Nanobody substitutions against an actinomycete glyoxalase

The target is a glyoxalase from Actinomycetes.

Target sequence: MFKTVLTVVEDLAAAKAAWSAILGDPSTDSPYYVGWTDGDHEVGLTPVQDPADKGSVAYWHTSDIDAAMSGVVDAGGSRVKEPQDVGGGRLVAVVADPEGNRIGLIQDPA

Starting nanobody, numbered sequentially along the chain: QVQLVETGGGLVQPGGSLRLSCTASGFNDKKYYSTWYRQAPGKQRELVAVISRAAIPINYTDSVRGRFTISRDNTKNMVYLQMNSLKPEDTAVYYCNVDDTDSWGQGTQVTVSS

Folding the sequences together gives this model.
């Protein structure tokens, strides 16, 4: 279900220190990506490039990404990034709730 | 030892498109994020795009945002860069990398000229 949280930050070193206090040493530690993995789960940090991307997005698996996105819109949310094949048939999208909180969606091929 | 092979470069007119591919071998499949870099003659290598372990595109350098799309097939250890609306300033040798390994491929030349 829940597998990945990606956080876009202004100060990568400060965020790394804060997340390391909880997660321990990162498994990847570079100037443009700091990541932790635990089984299938990933936490990632990256420096902001577009201010609109700042903040955290948690990615949830769904069996029907179009239905999930439509349901969020029907509830008063919005589509932020349309479904995109990110390789091998995996689709990734982003929606927002009515207050603008972003929710990531992943659909793997059947 | 990690081995990286970039393909798909070529000569293209401004406004054109190319799709680059990167085949990675000789590494642990559990290693994770992938990157594209480029290097123009006389310039230092610069980051182009980053994709997470889950194949979620994370970041693009400003000059390519909205024009380039990074993707990866998790089942084949292949990373792609779709380049649309190409400009002369995109002319460079393009390199992929996985998990910031010190190993580099030969790169693939992209030339955008009128």
């Amino acid at each position: 279900m829940f597998k990945t949280v990606l956080t876009v930050v202004e100060d990568l070193a400060a965020a790394k220190a804060a997340w390391s206090a909880i997660l321990g040493d990162p498994s990847t530690d570079s100037p443009y990506y700091v990541g932790w993995t635990d089984g299938d789960h990933e936490v990632g940090l990256t420096p902001v490039q577009d201010p609109a991307d700042k903040g955290s997005v948690a990615y949830w698996h769904t069996s029907d990404i179009d239905a999930a996105m439509s349901g969020v819109v029907d509830a008063g949310g919005s589509r932020v990034k349309e479904p995109q094949d990110v390789g091998g048939g995996r689709l990734v999208a982003v929606v927002a709730d009515p207050e603008g909180n972003r929710i990531g969606l992943i659909q793997d091929p059947a | 030892q990690v081995q990286l092979v970039e393909t798909g470069g070529g000569l293209v007119q401004p406004g054109g498109s190319l799709r680059l591919s990167c085949t990675a071998s000789g590494f642990n499949d559990k290693k994770y994020y992938s990157t594209w870099y480029r290097q123009a003659p006389g310039k230092q290598r610069e980051l182009v795009a980053v994709i997470s372990r889950a194949a979620i595109p994370i970041n693009y350098t400003d000059s390519v945002r909205g024009r380039f799309t990074i993707s990866r097939d998790n089942t084949k250890n292949m990373v792609y860069l779709q380049m649309n609306s190409l400009k002369p300033e995109d002319t460079a040798v393009y390199y992929c990398n996985v998990d910031d390994t010190d190993s580099w491929g030969q790169g693939t030349q992209v030339t955008v000229s009128s």

All structures and effects described here are computed by a structural model, so they are plausible but have not been checked by experiment.

What happens when the binder's Tyr33 changes to Thr, Ile56 to Val and Pro57 to Leu? Tyr33, in CDR1, touches target Thr28, Ser30 and Tyr33. In CDR2, Ile56 packs against target Thr4, Leu6, Tyr59 and Val92, and Pro57 against Val86.

Prediction: Affinity is higher, and this variant becomes the baseline. Thr33 hydrogen-bonds to target Thr28, Val56 adds target Ile106 to its neighbors, and Leu57 reaches target Leu6, Tyr33 and Thr46. The pair at 56 and 57 may cover this largely hydrophobic strand surface better, though no substitution is tested alone.

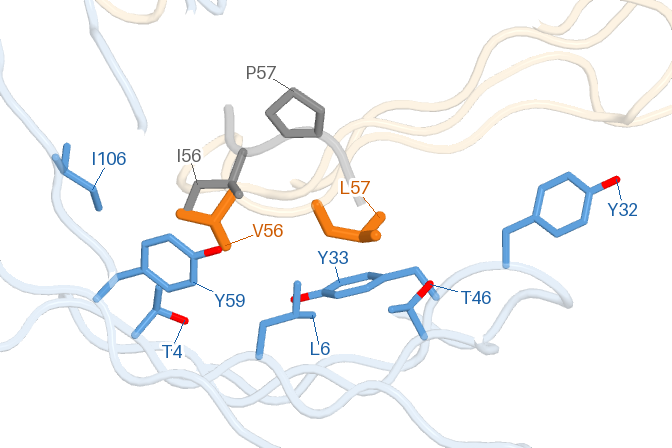
Ile56 to Val and Pro57 to Leu near target Leu6, Tyr33 and Ile106, with old side chains gray, new ones orange and target residues blue. Only one of the repeated predictions is pictured each time, with dashes for its possible hydrogen bonds; the text goes by what most predictions agree on, which may be fewer bonds.

How does Val56 to Pro fare, where the binder's valine nestles among target Thr4, Tyr59, Val92 and Ile106?

Prediction: Affinity is lower, and the model cannot place the binder reliably. Proline restricts the backbone and removes its amide hydrogen, which may distort CDR2.

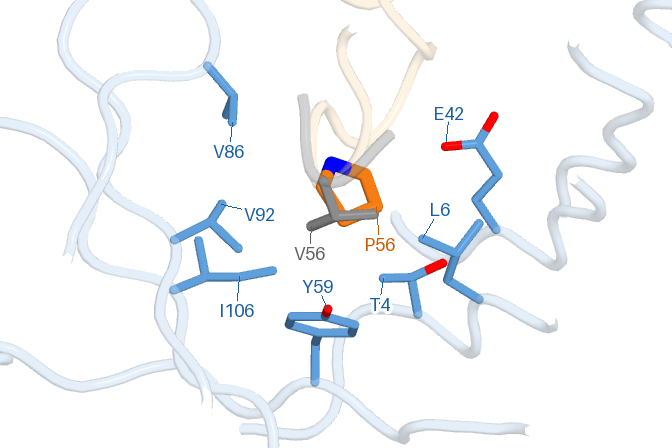
Val56 to Pro near target Leu6, Tyr59, Val92 and Ile106.

What follows from Ile58 to Gln, at a CDR2 residue resting on target Val86?

Prediction: The variant has higher affinity and is the new baseline. Gln58 only grazes Val86, but binder Asn59 gains hydrogen bonds to target Thr46 and the Tyr32 backbone, and binder Arg53 a backbone bond to target Glu42. The benefit may be indirect, through a better-seated loop.

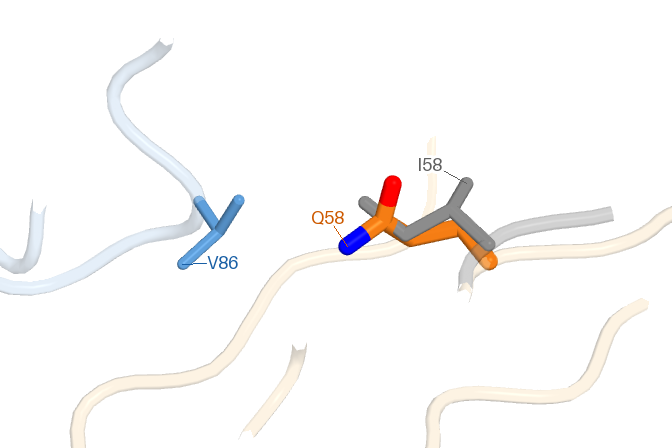
Ile58 to Gln beside target Val86.

Does Arg53 to Lys matter? This CDR2 arginine touches target Thr37, forms a salt bridge with Asp40, and hydrogen-bonds with Gly39 and Glu42.

Prediction: Affinity is about the same, so the baseline stays. Lys53 keeps the hydrogen bonds but loses the salt bridge, which therefore seems to contribute little.

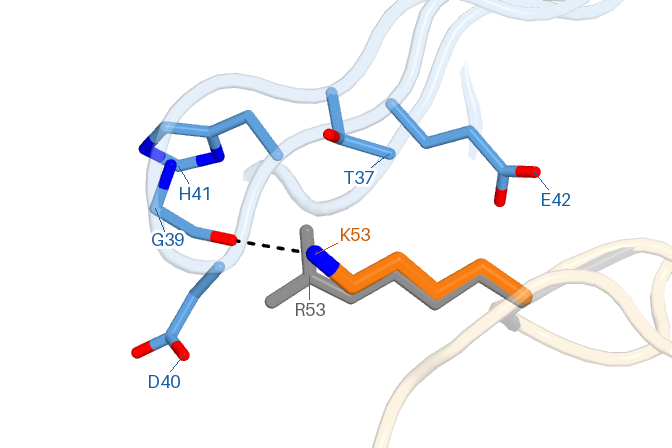
Arg53 to Lys near target Thr37, Asp40 and Glu42.

What about Ala54 to Gly, where the binder's backbone hydrogen-bonds to target Glu42 and Arg90?

Prediction: Lower affinity results. Both bonds survive, but binder Arg53, Val56 and Asp100 each lose some packing. Glycine's flexibility probably makes the loop costlier to hold in place.

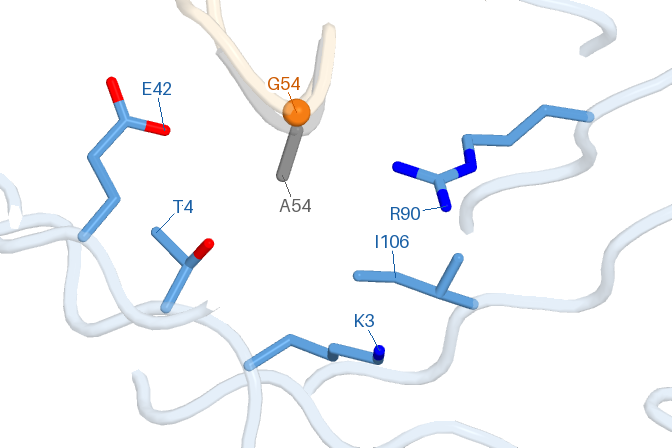
Ala54 to Gly near target Glu42 and Arg90.

How do Thr33 to Leu and Asp100 to Leu fare together? The binder's Thr33 touches target Thr28 and Tyr33, while Asp100, in CDR3, touches Thr28 and bonds to the Asp29 backbone.

Prediction: Affinity is essentially unchanged, and neither substitution is kept. Leu33 makes no lasting contact, and Leu100 lies against target Ser27. New contacts from binder Tyr32 and Asp99 to target Thr28 may offset the losses.

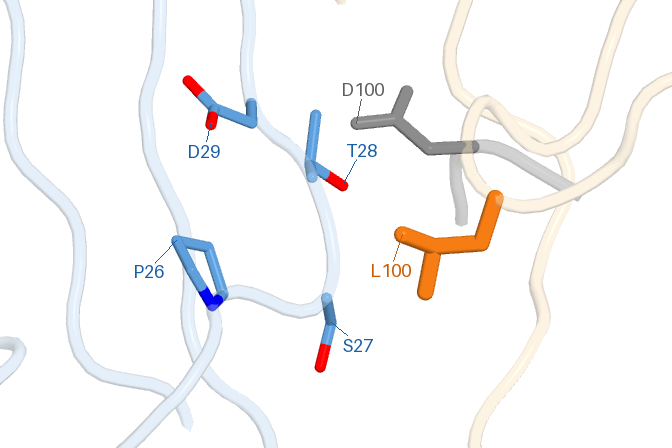
Asp100 to Leu near target Ser27, Thr28 and Asp29.

What if Thr33 changes to His, Asn59 to Phe and Asp100 to Ser? The binder's Thr33 and Asp100 both touch target Thr28, and Asn59 hydrogen-bonds to target Thr46 and the Tyr32 backbone.

Prediction: There is no clear change in affinity, and the baseline stands. His33 still touches target Thr28, Ser100 loses steady contact, and Phe59 lies against target Tyr32, Pro47 and Gln49. Aromatic packing may make up for the lost hydrogen bonds.

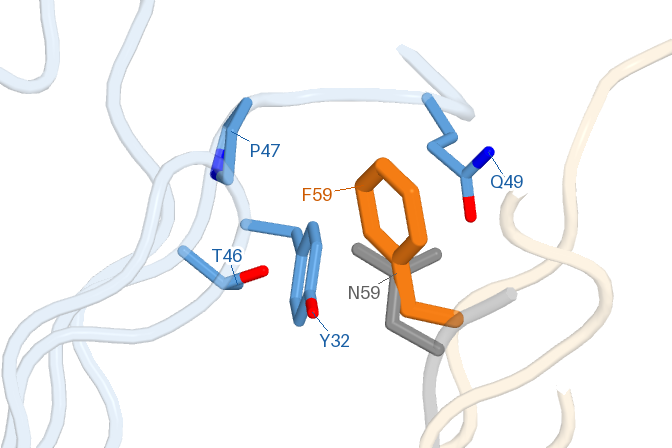
Asn59 to Phe near target Tyr32, Pro47 and Gln49.

What is the effect of Ser52 to Ala, Asn59 to Arg and Asp100 to Tyr? The binder's Ser52, in CDR2, rests on target Tyr33, Asn59 bonds to Tyr32 and Thr46, and Asp100 meets Thr28 and Asp29.

Prediction: Affinity is much lower. Ala52 keeps its packing, Arg59 bonds to target Thr46 but no longer to Tyr32, and Tyr100 only brushes the target. Binder Val50 also loses target Tyr32. Larger side chains may unsettle this edge, but the blame cannot be apportioned.

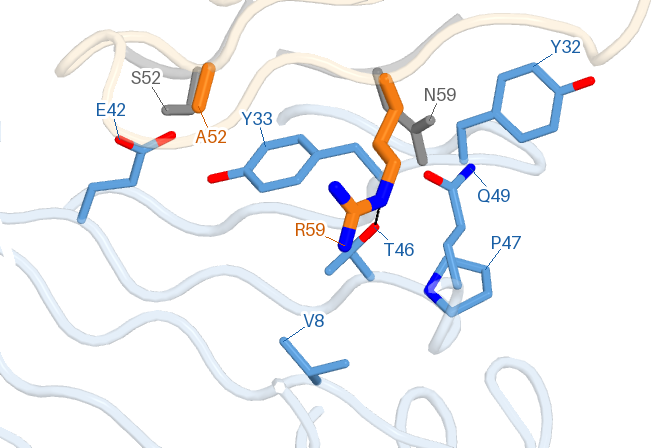
Asn59 to Arg and Ser52 to Ala near target Tyr32, Tyr33 and Thr46.

How does Ala54 to Lys affect the binder, given the alanine's backbone bonds to target Glu42 and Arg90?

Prediction: This variant's affinity is lower. Lys54 gains a salt bridge with target Asp40 and a hydrogen bond to Thr4, yet the backbone bond to Glu42 disappears. Taken with the glycine result, this suggests that the position suits a small side chain that still steadies the backbone.

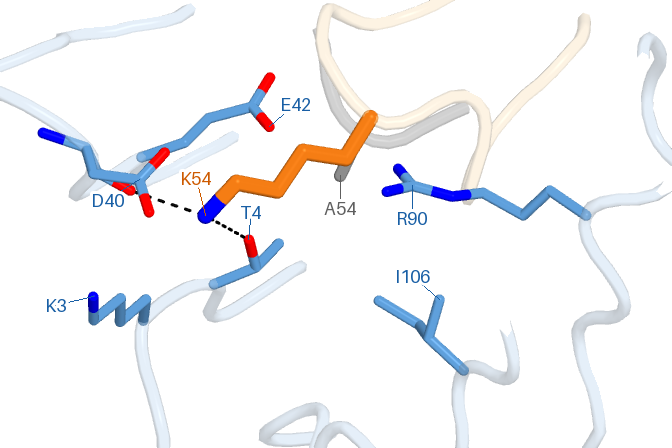
Ala54 to Lys near target Thr4, Asp40 and Glu42.

What comes of Arg53 to Lys, Ala55 to Val and Asn59 to Phe? In CDR2, Arg53 engages target Thr37, Asp40 and Glu42, Ala55 touches Val86, and Asn59 bonds to Tyr32 and Thr46.

Prediction: Affinity falls far below the baseline's. Val55 meets target Val86 and Arg90, and Phe59 packs as it did earlier, but Lys53 is left with only glancing contacts. Since Lys53 and Phe59 each appeared in neutral variants, crowding by the branched valine is a plausible, unconfirmed cause.

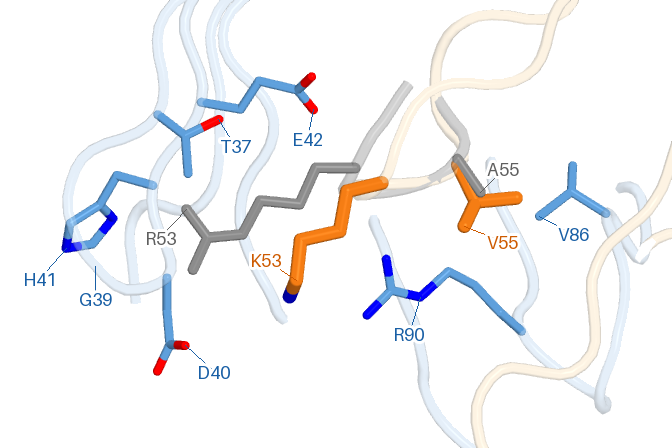
Arg53 to Lys and Ala55 to Val near target Glu42, Val86 and Arg90.

What happens with Val50 to Ser, Asp99 to Glu and Asp100 to Ser? The binder's Val50, in CDR2, sits against target Tyr32 and Tyr33, while both CDR3 aspartates contact target Thr28.

Prediction: The result is much lower affinity. Ser50 has no stable partner, both CDR3 replacements only skim the target, and binder residues 53 and 54 lose their backbone bonds to target Glu42. Removing a hydrophobic group from the tyrosine rings may be part of the cost.

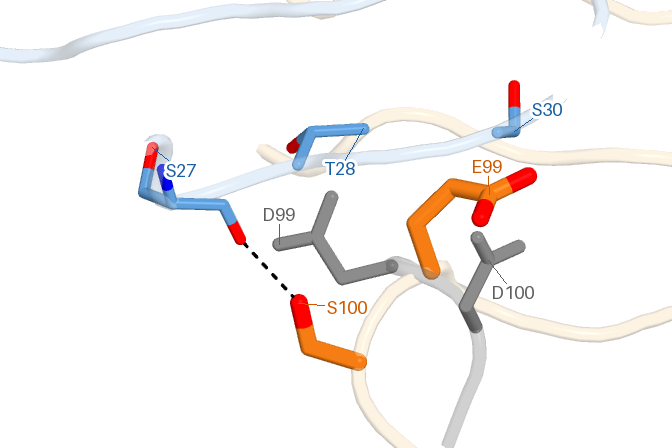
Asp99 to Glu and Asp100 to Ser near target Ser27 and Thr28, with the old binder overlaid on the new pose.

Does Ile51 to Thr make a difference, when this CDR2 isoleucine only grazes target Val86?

Prediction: Affinity is lower. Thr51 makes no steady target contact, and binder Asp99 loses its bond to target Thr28. The contacts explain little; isoleucine may support the loop from within the nanobody.

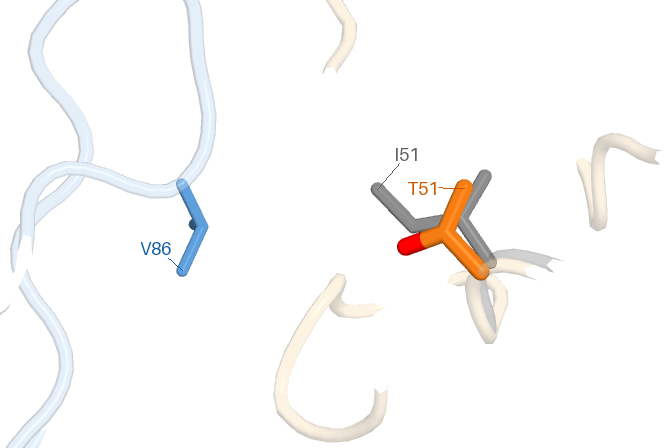
Ile51 to Thr near target Val86.

How does the binder respond to Ile51 to Pro, Ser52 to Arg and Ala55 to Arg? Ile51 and Ala55 lie by target Val86, and Ser52 by target Tyr33.

Prediction: Affinity is far lower, with no dependable binding arrangement. Proline could disrupt the strand entering the loop, and the long, positive arginines may fit poorly near target Arg90.

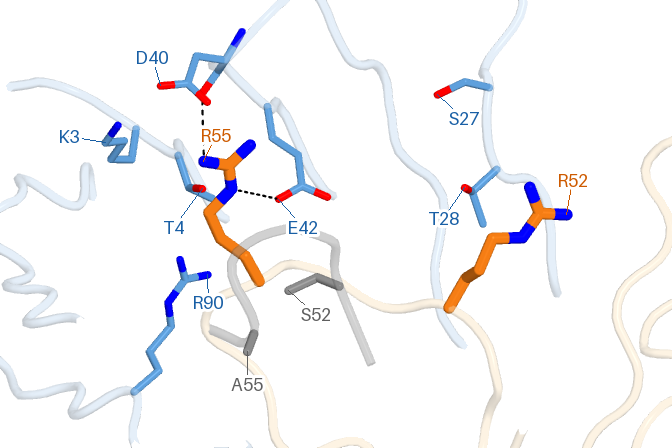
Ala55 to Arg and Ser52 to Arg near target Asp40, Glu42 and Arg90.

What about Val56 to Ile, Leu57 to Arg and Asp100 to Thr? The binder's Val56 touches target Tyr59, Val92 and Ile106, Leu57 touches Leu6, Tyr33 and Thr46, and Asp100 touches Thr28.

Prediction: Much lower affinity follows, and the binder's placement is uncertain. The starting design accommodates Ile56, and other variants tolerate losing Asp100, so the likeliest cause is the charge of Arg57 on a largely hydrophobic surface.

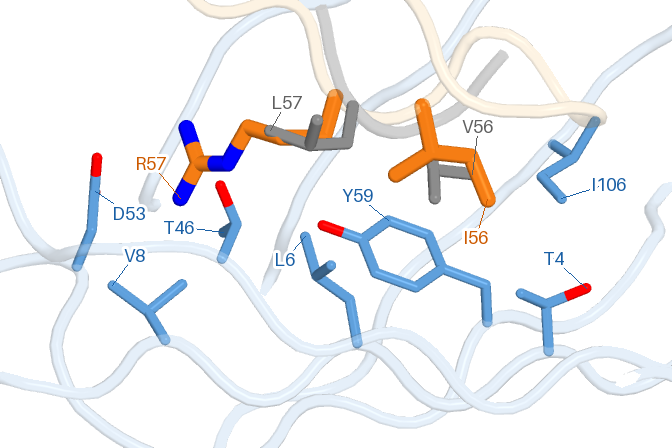
Val56 to Ile and Leu57 to Arg near target Leu6, Thr46 and Ile106.

What do Ser52 to His and Asp99 to Gln do? The binder's serine rests on target Tyr33, and its aspartate hydrogen-bonds to target Thr28.

Prediction: Affinity is markedly lower. Both replacements keep those contacts, but binder Arg53 loses its bonds to target Gly39 and Glu42. The histidine ring may displace its neighbor, although the lost charge at 99 could also matter.

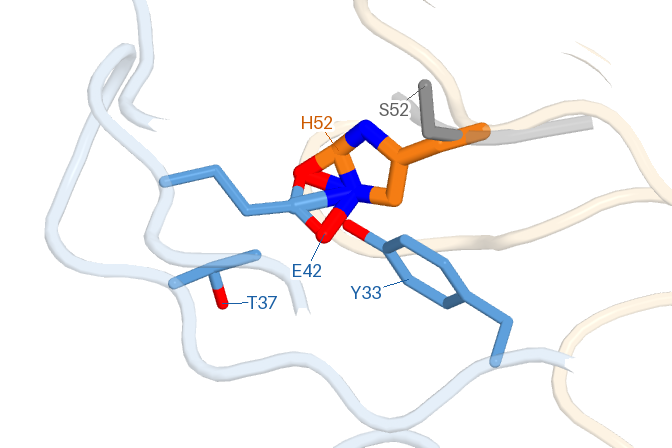
Ser52 to His near target Tyr33, Thr37 and Glu42.

How do Val50 to Tyr and Gln58 to Met compare with the baseline? The binder's Val50 packs against target Tyr32 and Tyr33, and Gln58 brushes target Val86.

Prediction: The pair gives far lower affinity. Tyr50 keeps the packing and adds a bond to the target Tyr32 backbone, and Met58 settles on Val86, but binder Thr33 loses target Thr28. The large ring may push the partners apart, or position 58 may prefer a polar residue.

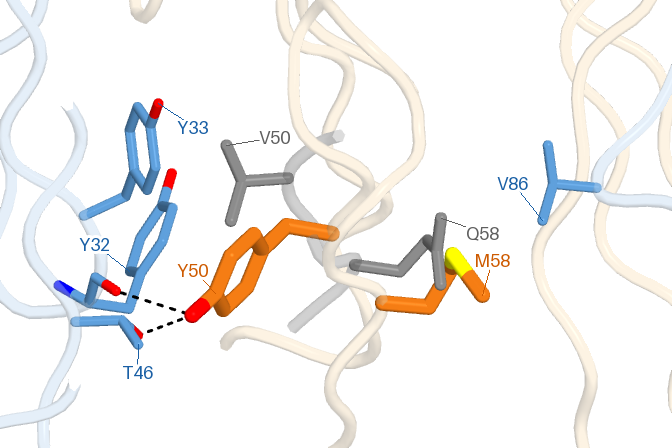
Val50 to Tyr and Gln58 to Met near target Tyr32, Tyr33 and Val86.

What results from Ser52 to Asn and Arg53 to Ala? The binder's Ser52 touches target Tyr33, while Arg53 engages target Thr37, Gly39, Asp40 and Glu42.

Prediction: Affinity is higher, and the variant becomes the baseline. Asn52 keeps target Tyr33 and adds a hydrogen bond to Glu42, while Ala53 retains just the backbone bond to Glu42. A compact amide donor plausibly suits that carboxylate, though the two substitutions are not tested separately.

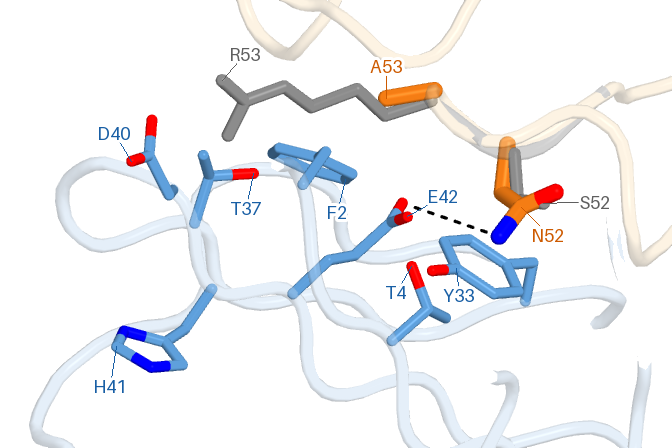
Arg53 to Ala and Ser52 to Asn near target Tyr33, Asp40 and Glu42.

This variant is the best overall, carrying Thr33, Asn52, Ala53, Val56, Leu57 and Gln58 as its changes. Its predicted affinity is much higher than the starting design's, and the modelled interface is moderately confident.

Final sequence: QVQLVETGGGLVQPGGSLRLSCTASGFNDKKYTSTWYRQAPGKQRELVAVINAAAVLQNYTDSVRGRFTISRDNTKNMVYLQMNSLKPEDTAVYYCNVDDTDSWGQGTQVTVSS

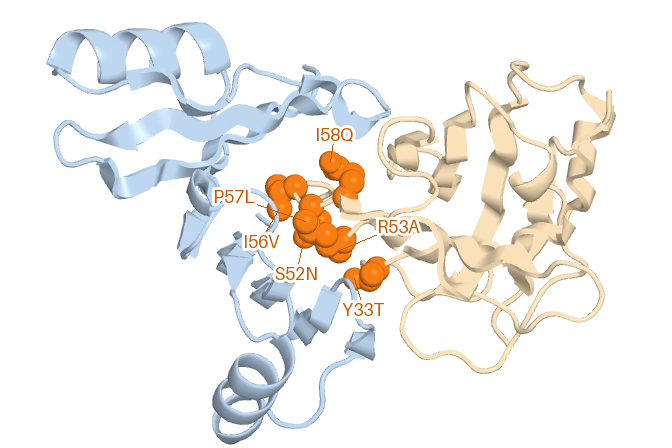
The final complex, with the target pale blue, the binder pale orange and side chains that differ from the start as orange spheres.

The predictions favor an interface carried mainly by CDR2. They favor aliphatic side chains at binder positions 56 and 57, covering target Leu6, Tyr59, Val92 and Ile106, and a modest hydrophobic one at 50 against target Tyr32 and Tyr33. Around target Glu42 and Arg90, they favor Asn52 followed by alanines at 53 to 55, with hydrogen bonds supplied by the amide and the backbone. A salt bridge to target Asp40 appears unnecessary.

Isoleucine is preferred to threonine at binder position 51, and glutamine to isoleucine at 58, despite little direct contact. Asn59 offers hydrogen bonds to target Tyr32, Thr46 and Gln49, and Asp99 to Thr28, while binder positions 33 and 100 seem more forgiving.

The predictions argue against proline at 56 and glycine or lysine at 54. With less certainty, because these substitutions come in combinations, they also discourage bulky residues at 50, 52 and 55, serine at 50, proline at 51 and a positive charge at 57.